Refining a nanobody against a bacterial HPt domain

The target was a bacterial HPt domain-containing protein, with this sequence: MEAINNLRSLGDEGDDTFLREIITIYLEDTPLRIADLKKSFHDGDKALFTRSAHTIKGSSANVGSSRVRSIAEQIEQRSKVEPIAGLADLIKELDQAYAEASKRLASYQV

The starting nanobody, numbered sequentially along its chain, was: DVQLQASGGGSVQAGGSLRLSCVASQNIDDLFLLGWYRQVPGSQRERVALILAQMTIYAGSVEGRFTISRDNAKNSIYLQMNNLKPEDSAVYYCRAAGRNDYWGQGTQVTVSS

A model of the two together, with the target as the first chain:
């Protein structure tokens, strides 16, 4: 909630237009980055895999998606020190975390 | 009141490079969103590259080819565009937004095959 409150504070009282725009950007971009993560996992492309996780981590911090950020951080860090083939379970957890986060964030779009 | 002045557009052959500049008339350090958008006539303006706080986001079509940056001392935002393609042809607009929402006037980029 601290990240959402920070974004809300950038608008006038009762005007969530900017907050909604930032949330919209996150909801449009993050599925693409997760798709990149999955494709790079299947292709064995460690550089794209690590970069994709890094982007998901940073974007999730901006909107306060703490569980998505935490899992993305784990994926990023482990991808630097071990083969990415072993990270399938974390990718599945990331999918689940994003599904939950997107449901919560959708309430700000109305 | 902030004015954004975009420049650096022009004509270039495919594979070439351009650097766009956007100079703000006053300090924009506190604005959450700094970025570049583009528009082809008859289409909606689309996001190209953004700085959101300290995080950068790129459209998939430009990832790896374009780099957004800022110079706070010069109140400037830049877009380095490498390996340009004809589909990158558009009017490019800079934006600085947060509590207020400011747009530049646009600069034309034309990439010929």
């Amino acid at each position: 909630m601290e990240a959402i409150n920070n974004l809300r504070s950038l608008g006038d009282e009762g005007d969530d237009t900017f907050l909604r725009e930032i949330i919209t950007i996150y909801l449009e971009d993050t599925p693409l980055r997760i798709a990149d993560l999955k494709k790079s996992f299947h292709d064995g492309d460690k550089a794209l895999f690590t970069r994709s996780a890094h982007t998901i981590k940073g974007s999730s911090a901006n909107v306060g998606s703490s569980r998505v950020r935490s899992i993305a951080e784990q994926i990023e860090q482990r991808s630097k020190v071990e083969p990415i083939a072993g990270l399938a379970d974390l990718i599945k957890e990331l999918d689940q975390a994003y599904a939950e986060a997107s449901k919560r964030l959708a309430s700000y779009q109305v | 009141d902030v004015q954004l002045q975009a420049s650096g557009g022009g004509s270039v052959q495919a594979g070439g490079s351009l650097r766009l500049s956007c100079v703000a008339s006053q300090n924009i350090d506190d604005l959450f969103l700094l970025g570049w958008y583009r528009q082809v006539p008859g289409s909606q303006r689309e996001r190209v590259a953004l700085i959101l706080a300290q995080m950068t986001i790129y459209a998939g079509s430009v990832e790896g080819r374009f780099t957004i940056s800022r110079d706070n001392a010069k109140n400037s935002i830049y877009l380095q565009m490498n390996n340009l393609k004809p589909e990158d042809s558009a009017v490019y607009y800079c934006r600085a937004a947060g509590r207020n929402d400011y747009w530049g006037q646009g600069t034309q980029v034309t990439v010929s095959s």

All structures and outcomes here came from a computational model and remain unverified by experiment.

The first design changed the binder's alanine 53 to asparagine and threonine 56 to leucine, both in CDR2. Ala53 had only grazed the target's Asn62, and Thr56 had no lasting contact. Predicted affinity rose, and this became the baseline. Asn53 hydrogen-bonded to Asn62, and Leu56 brushed the target's Thr55, while binder contacts from Leu50 to Ile25 and Arg99 to Asp12 disappeared. Pairing two amides may have helped, but neither mutation was tested alone.

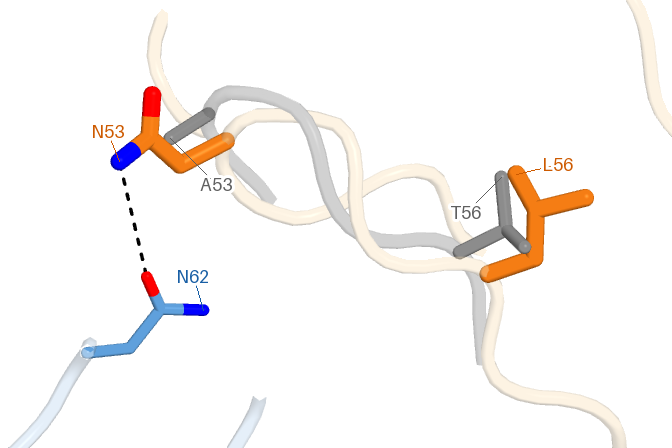
Alanine 53 to asparagine and threonine 56 to leucine near target Asn62, with old side chains gray, new ones orange and target residues blue. These views use one predicted model apiece and draw its polar contacts as dashes; only those that persist from model to model count as bonds in the text.

Next, in CDR1, came phenylalanine 32 to tyrosine. Phe32 had nestled against the target's Leu7, Leu10, Phe18, Ile22 and Asn62, a mostly hydrophobic patch. Predicted affinity held about level, so the baseline stayed. Tyrosine lost the Asn62 contact but kept the hydrophobic ones, suggesting that the ring mattered and an added hydroxyl was tolerable.

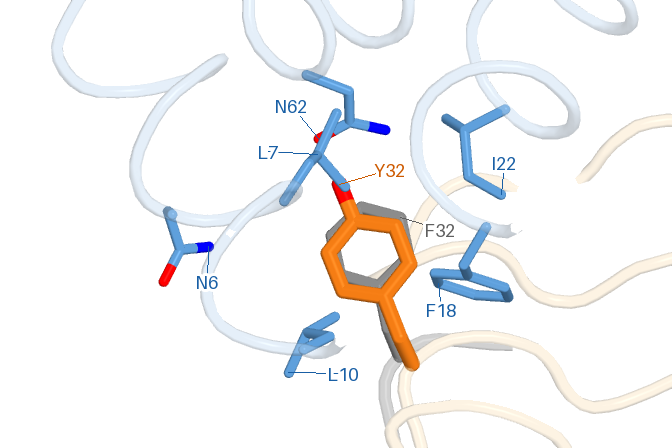
Phenylalanine 32 to tyrosine, with target Leu7, Leu10, Phe18, Ile22 and Asn62.

The third design took leucine 52 to tyrosine in CDR2, where the backbone had hydrogen-bonded to the target's Asn62. The modelled interaction got much weaker. No reliable binding arrangement emerged. Tyrosine has the same backbone groups, so its larger side chain may simply have lacked room.

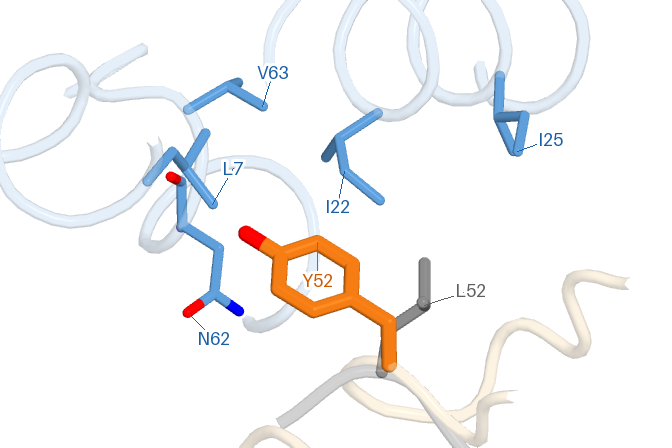
Leucine 52 to tyrosine, with target Leu7, Ile22, Ile25, Asn62 and Val63.

Another design combined phenylalanine 32 to leucine with asparagine 53 to glycine, replacing the ring on the hydrophobic patch and the amide bonded to the target's Asn62. The pair was predicted to diminish binding. Leu32 reached only the target's Leu10 and Phe18, and Gly53 made no steady contact. Either loss could have been responsible.

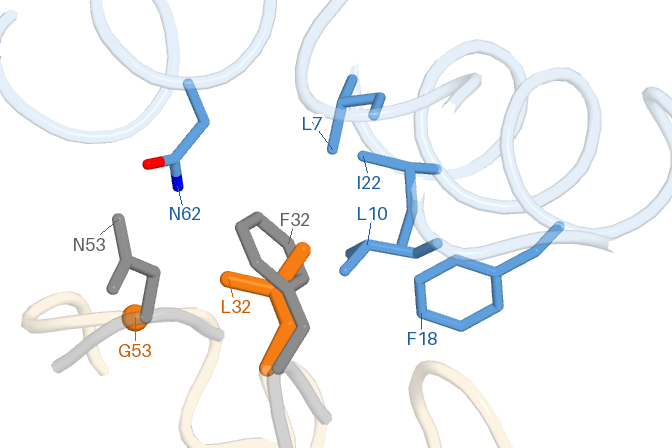
Phenylalanine 32 to leucine and asparagine 53 to glycine, with target Leu7, Leu10, Phe18, Ile22 and Asn62.

Phenylalanine 32 to valine was then paired with leucine 33 to valine. Both original CDR1 residues had rested against the target's Phe18, with Phe32 also covering the surrounding patch. Predicted affinity fell steeply. The model could not place this binder with confidence, perhaps because two short, branched side chains left too much hydrophobic surface uncovered.

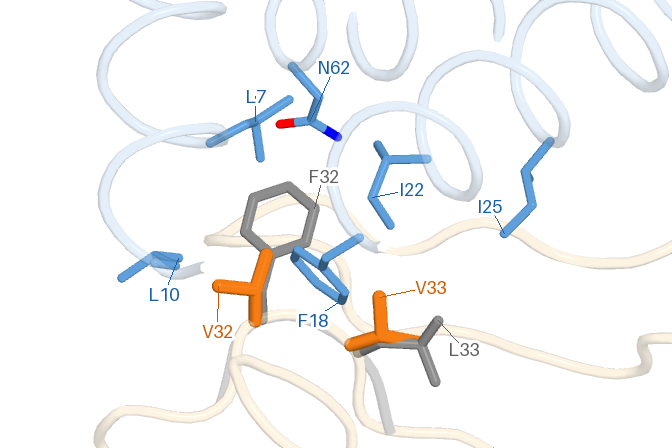
Phenylalanine 32 and leucine 33 to valine, with target Leu7, Leu10, Phe18, Ile22 and Ile25.

In CDR3, the next mutation was arginine 95 to lysine. Arg95 had formed a salt bridge with the target's Glu21. The modelled interaction became far weaker, and the binder's position was uncertain. Since lysine kept the positive charge, the site probably depended on arginine's longer reach or its flat guanidinium group, which can donate several hydrogen bonds.

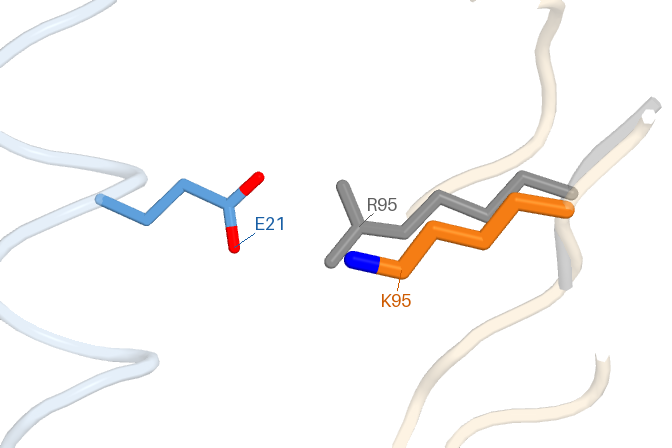
Arginine 95 to lysine, with target Glu21.

The seventh design changed aspartate 29 to serine in CDR1 and arginine 99 to glycine in CDR3. Asp29 had made no steady contact, while Arg99 had hydrogen-bonded to the backbone of the target's Ser9. Together the mutations were predicted to boost binding, and both entered the baseline. Ser29 stayed clear of the target, and Gly99 lightly touched its Leu10. Those contacts did not explain the gain, though glycine may have eased the loop's fit, or losing Asp29 may have suited an acidic target.

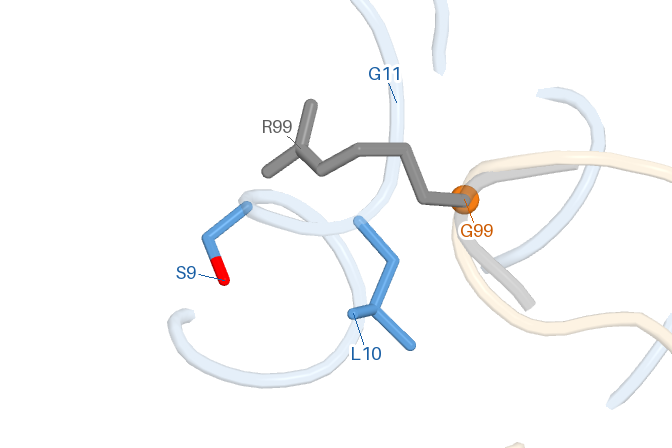
Arginine 99 to glycine, with target Ser9, Leu10 and Gly11.

On that baseline, phenylalanine 32 to histidine was tried with isoleucine 57 to leucine. Phe32 had occupied the hydrophobic patch, and Ile57 in CDR2 had leaned on the target's Asp29. Predicted affinity dropped sharply, with no dependable model of the complex. Histidine's smaller, more polar ring seemed a poor match for the patch, although the mutation at 57 could also have contributed.

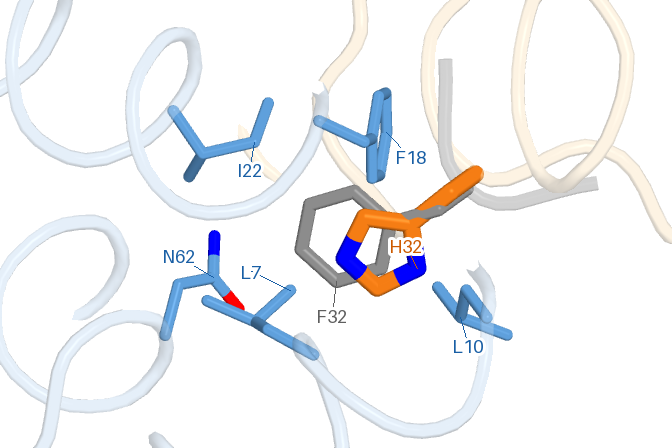
Phenylalanine 32 to histidine, with target Leu7, Leu10, Phe18, Ile22 and Asn62.

Then came glycine 98 to phenylalanine, at a CDR3 position that had just skimmed the target's Leu10 and Phe18. This was predicted to diminish binding greatly. The model found no convincing placement. Despite the hydrophobic neighbors, there may have been no space for a ring, or the loop may have needed glycine's backbone freedom.

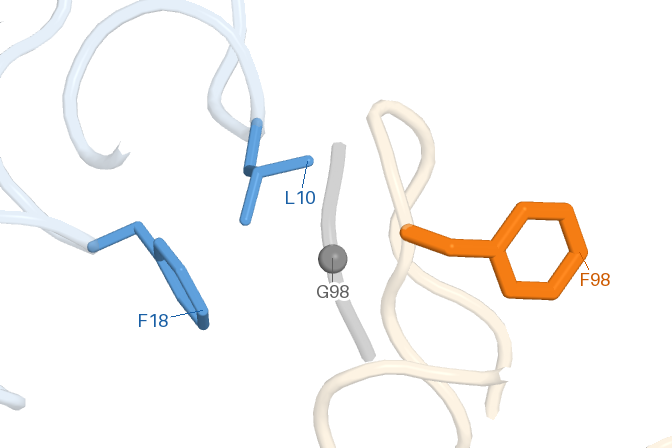
Glycine 98 to phenylalanine, with target Leu10 and Phe18.

The tenth design changed leucine 33 to glutamine, where leucine had lain against the target's Phe18. The modelled interaction weakened severely, and the binder had no well-defined position. Glutamine is roughly leucine's size, so the likely cost was burying a polar amide against an aromatic ring.

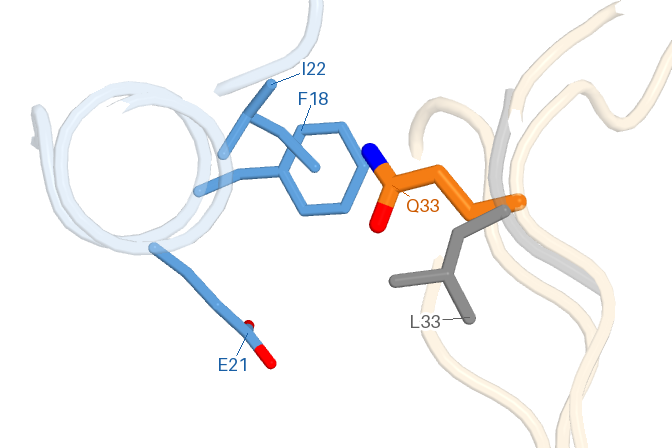
Leucine 33 to glutamine, laid onto the earlier design's pose, with target Phe18, Glu21 and Ile22.

Phenylalanine 32 to isoleucine followed, again replacing the ring that spanned the patch from the target's Leu7 to its Asn62. Predicted affinity fell a long way. Ile32 retained only the contacts with Leu10 and Phe18. The binder's Leu52 picked up the target's Ile22, but that apparently could not compensate for a broad aromatic face.

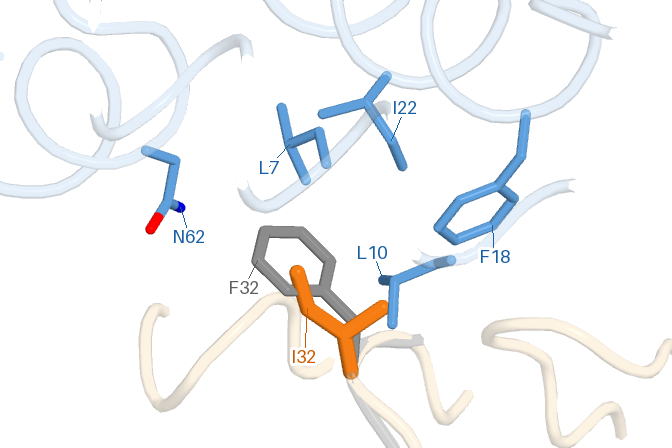
Phenylalanine 32 to isoleucine, with target Leu7, Leu10, Phe18, Ile22 and Asn62.

Phenylalanine 32 to leucine then returned on its own, at that same patch. The result was a far weaker modelled interaction. Like isoleucine, leucine reached only the target's Leu10 and Phe18. The binder's Tyr37 gained a hydrogen bond to Glu21, while its Leu52 met Ile22 but lost the backbone bond to Asn62. Hydrophobicity alone seemed insufficient at position 32.

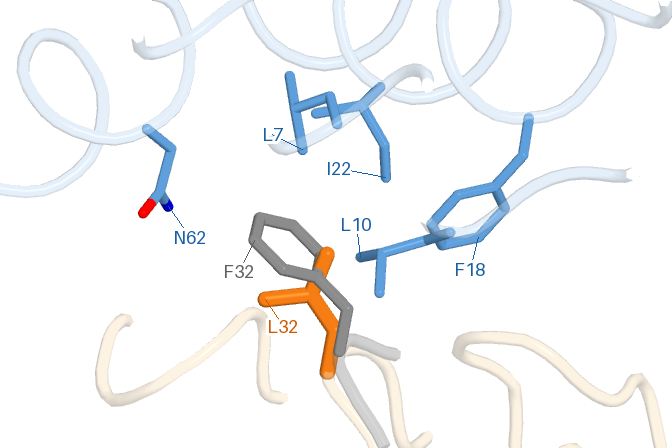
Phenylalanine 32 to leucine, with target Leu7, Leu10, Phe18, Ile22 and Asn62.

The next design joined leucine 33 to serine with arginine 95 to tyrosine. The old residues had engaged the target's Phe18 and Glu21, respectively. Predicted affinity plunged. The binder sat differently, with both new residues against the target's Leu10. Removing a hydrophobic contact and a salt bridge together probably left too little to hold the original orientation.

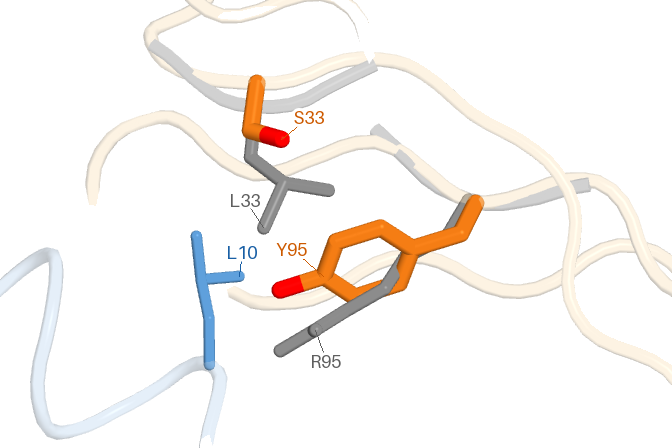
Leucine 33 to serine and arginine 95 to tyrosine, with the old binder laid onto the new pose beside target Leu10.

Methionine 55 to glutamine in CDR2 was combined with alanine 97 to glycine in CDR3. Met55 had lain across the target's Thr55 and Gly58, and Ala97 had grazed its Phe18. The modelled interaction got weaker. Gln55 kept only the Gly58 contact, and Gly97 had no steady partner. Each mutation gave up some nonpolar contact, and their effects could not be separated.

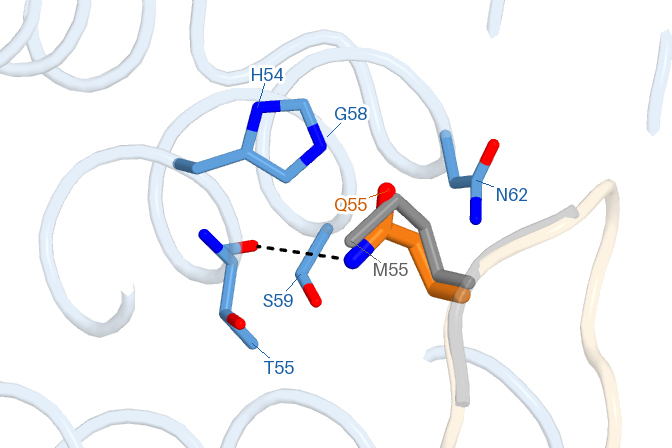
Methionine 55 to glutamine, with target His54, Thr55, Gly58, Ser59 and Asn62.

A single mutation followed, methionine 55 to threonine, at the residue resting on the target's Thr55 and Gly58. Predicted affinity rose, making this the new baseline. Threonine kept both partners, so the contacts alone did not account for the gain. A compact, less flexible side chain may have fitted more easily against the flat helix surface around a glycine.

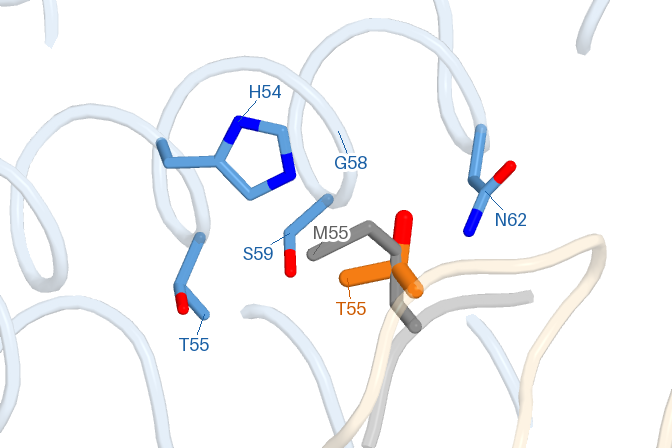
Methionine 55 to threonine, with target His54, Thr55, Gly58, Ser59 and Asn62.

The sixteenth design changed alanine 97 to tyrosine and glycine 98 to tyrosine. Both small residues had lightly touched the target's Phe18, and Gly98 its Leu10 too. These mutations were predicted to diminish binding markedly. Yet Tyr97 pressed against Leu10 and Phe18 and hydrogen-bonded to Leu10's backbone, while Tyr98 brushed Leu10. The added contacts did not explain the loss, which may have reflected crowding or loop strain.

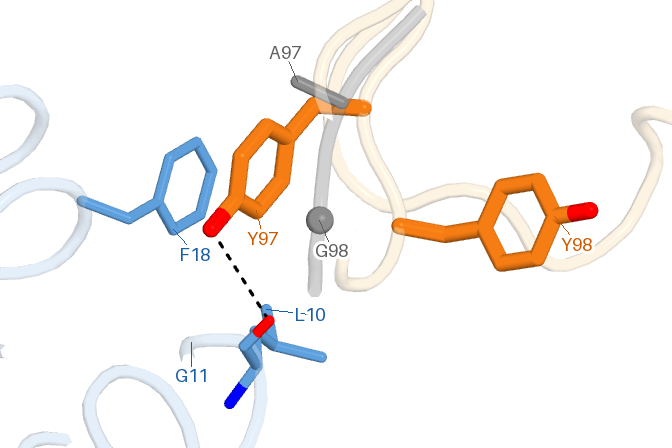
Alanine 97 and glycine 98 to tyrosine, with target Leu10, Gly11 and Phe18.

Glycine 98 to phenylalanine was then paired with glycine 99 to methionine. Gly98 had skimmed the target's Leu10 and Phe18, and in this baseline Gly99 had a backbone-to-backbone hydrogen bond with Leu10. Predicted affinity again fell heavily. Phe98 settled against Leu10, but Met99 only grazed it, and the hydrogen bond was gone. Bulk in this loop probably obstructed the close approach of the backbones.

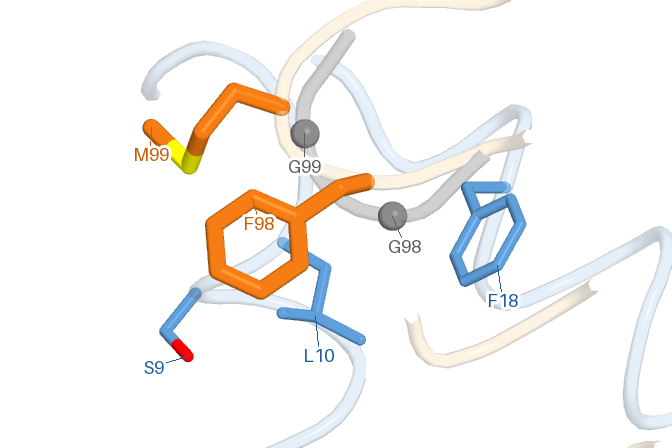
Glycine 98 to phenylalanine and glycine 99 to methionine, with target Ser9, Leu10 and Phe18.

Another design combined asparagine 53 to isoleucine with asparagine 100 to arginine in CDR3. Asn53 had hydrogen-bonded to the target's Asn62, while Asn100 had no regular partner. The modelled interaction was essentially unchanged, and the baseline stood. Ile53 merely brushed Asn62, and Arg100 made no steady contact. The hydrogen bond therefore looked dispensable, unless the added positive charge offset its loss.

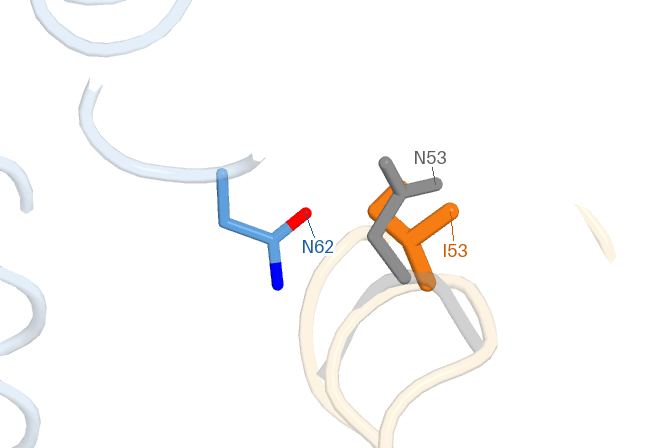
Asparagine 53 to isoleucine, with target Asn62.

Phenylalanine 32 to isoleucine was also tried with threonine 55 to serine. The ring had covered the hydrophobic patch, and the binder's Thr55 had met the target's Thr55 and Gly58. A large fall in affinity was predicted. Ile32 kept only the target's Phe18, while Ser55 shifted to its Ser59, hydrogen-bonding to the backbone. Ile32 alone had already been very costly, so serine's share was unclear.

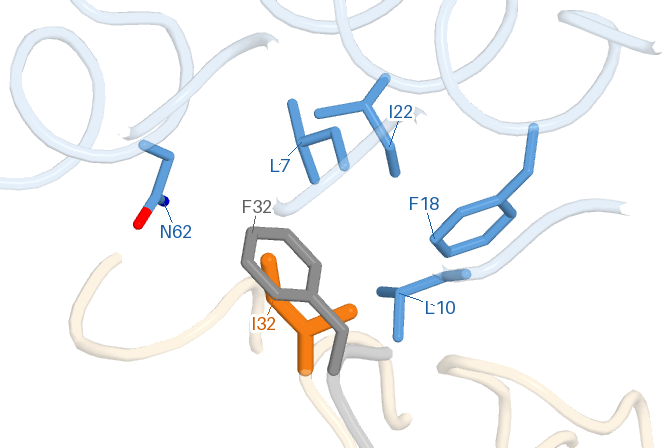
Phenylalanine 32 to isoleucine, with target Leu7, Leu10, Phe18, Ile22 and Asn62.

The best design was the fifteenth, which carried Ser29, Asn53, Thr55, Leu56 and Gly99. It had a confidently modelled interface and far higher predicted affinity than the start. Its sequence was: DVQLQASGGGSVQAGGSLRLSCVASQNISDLFLLGWYRQVPGSQRERVALILNQTLIYAGSVEGRFTISRDNAKNSIYLQMNNLKPEDSAVYYCRAAGGNDYWGQGTQVTVSS

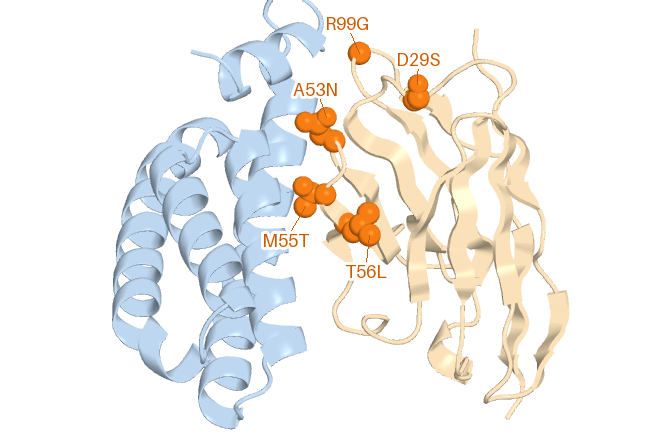
The whole final complex, with the target pale blue, the binder pale orange and side chains that differ from the start as orange spheres.

Overall, the predictions favored a binder that covered the target's Leu7, Leu10, Phe18 and Ile22 with phenylalanine or tyrosine at position 32, supported by leucine at 33 against Phe18. They favored arginine at 95 for the target's Glu21, leucine at 52 with its backbone bonded to Asn62, and threonine at 55 against the target's Thr55 and Gly58. Position 53 appeared more permissive. The binder's Arg47 also met the target's Ile25 and Glu28, but was never varied.

The predictions favored keeping CDR3 small at positions 97 to 99, where its backbone approached the target's Leu10. They argued against aliphatic replacements at 32, polar residues at 33, lysine at 95, and aromatic bulk at 52 or 98, even where a larger side chain offered new contacts.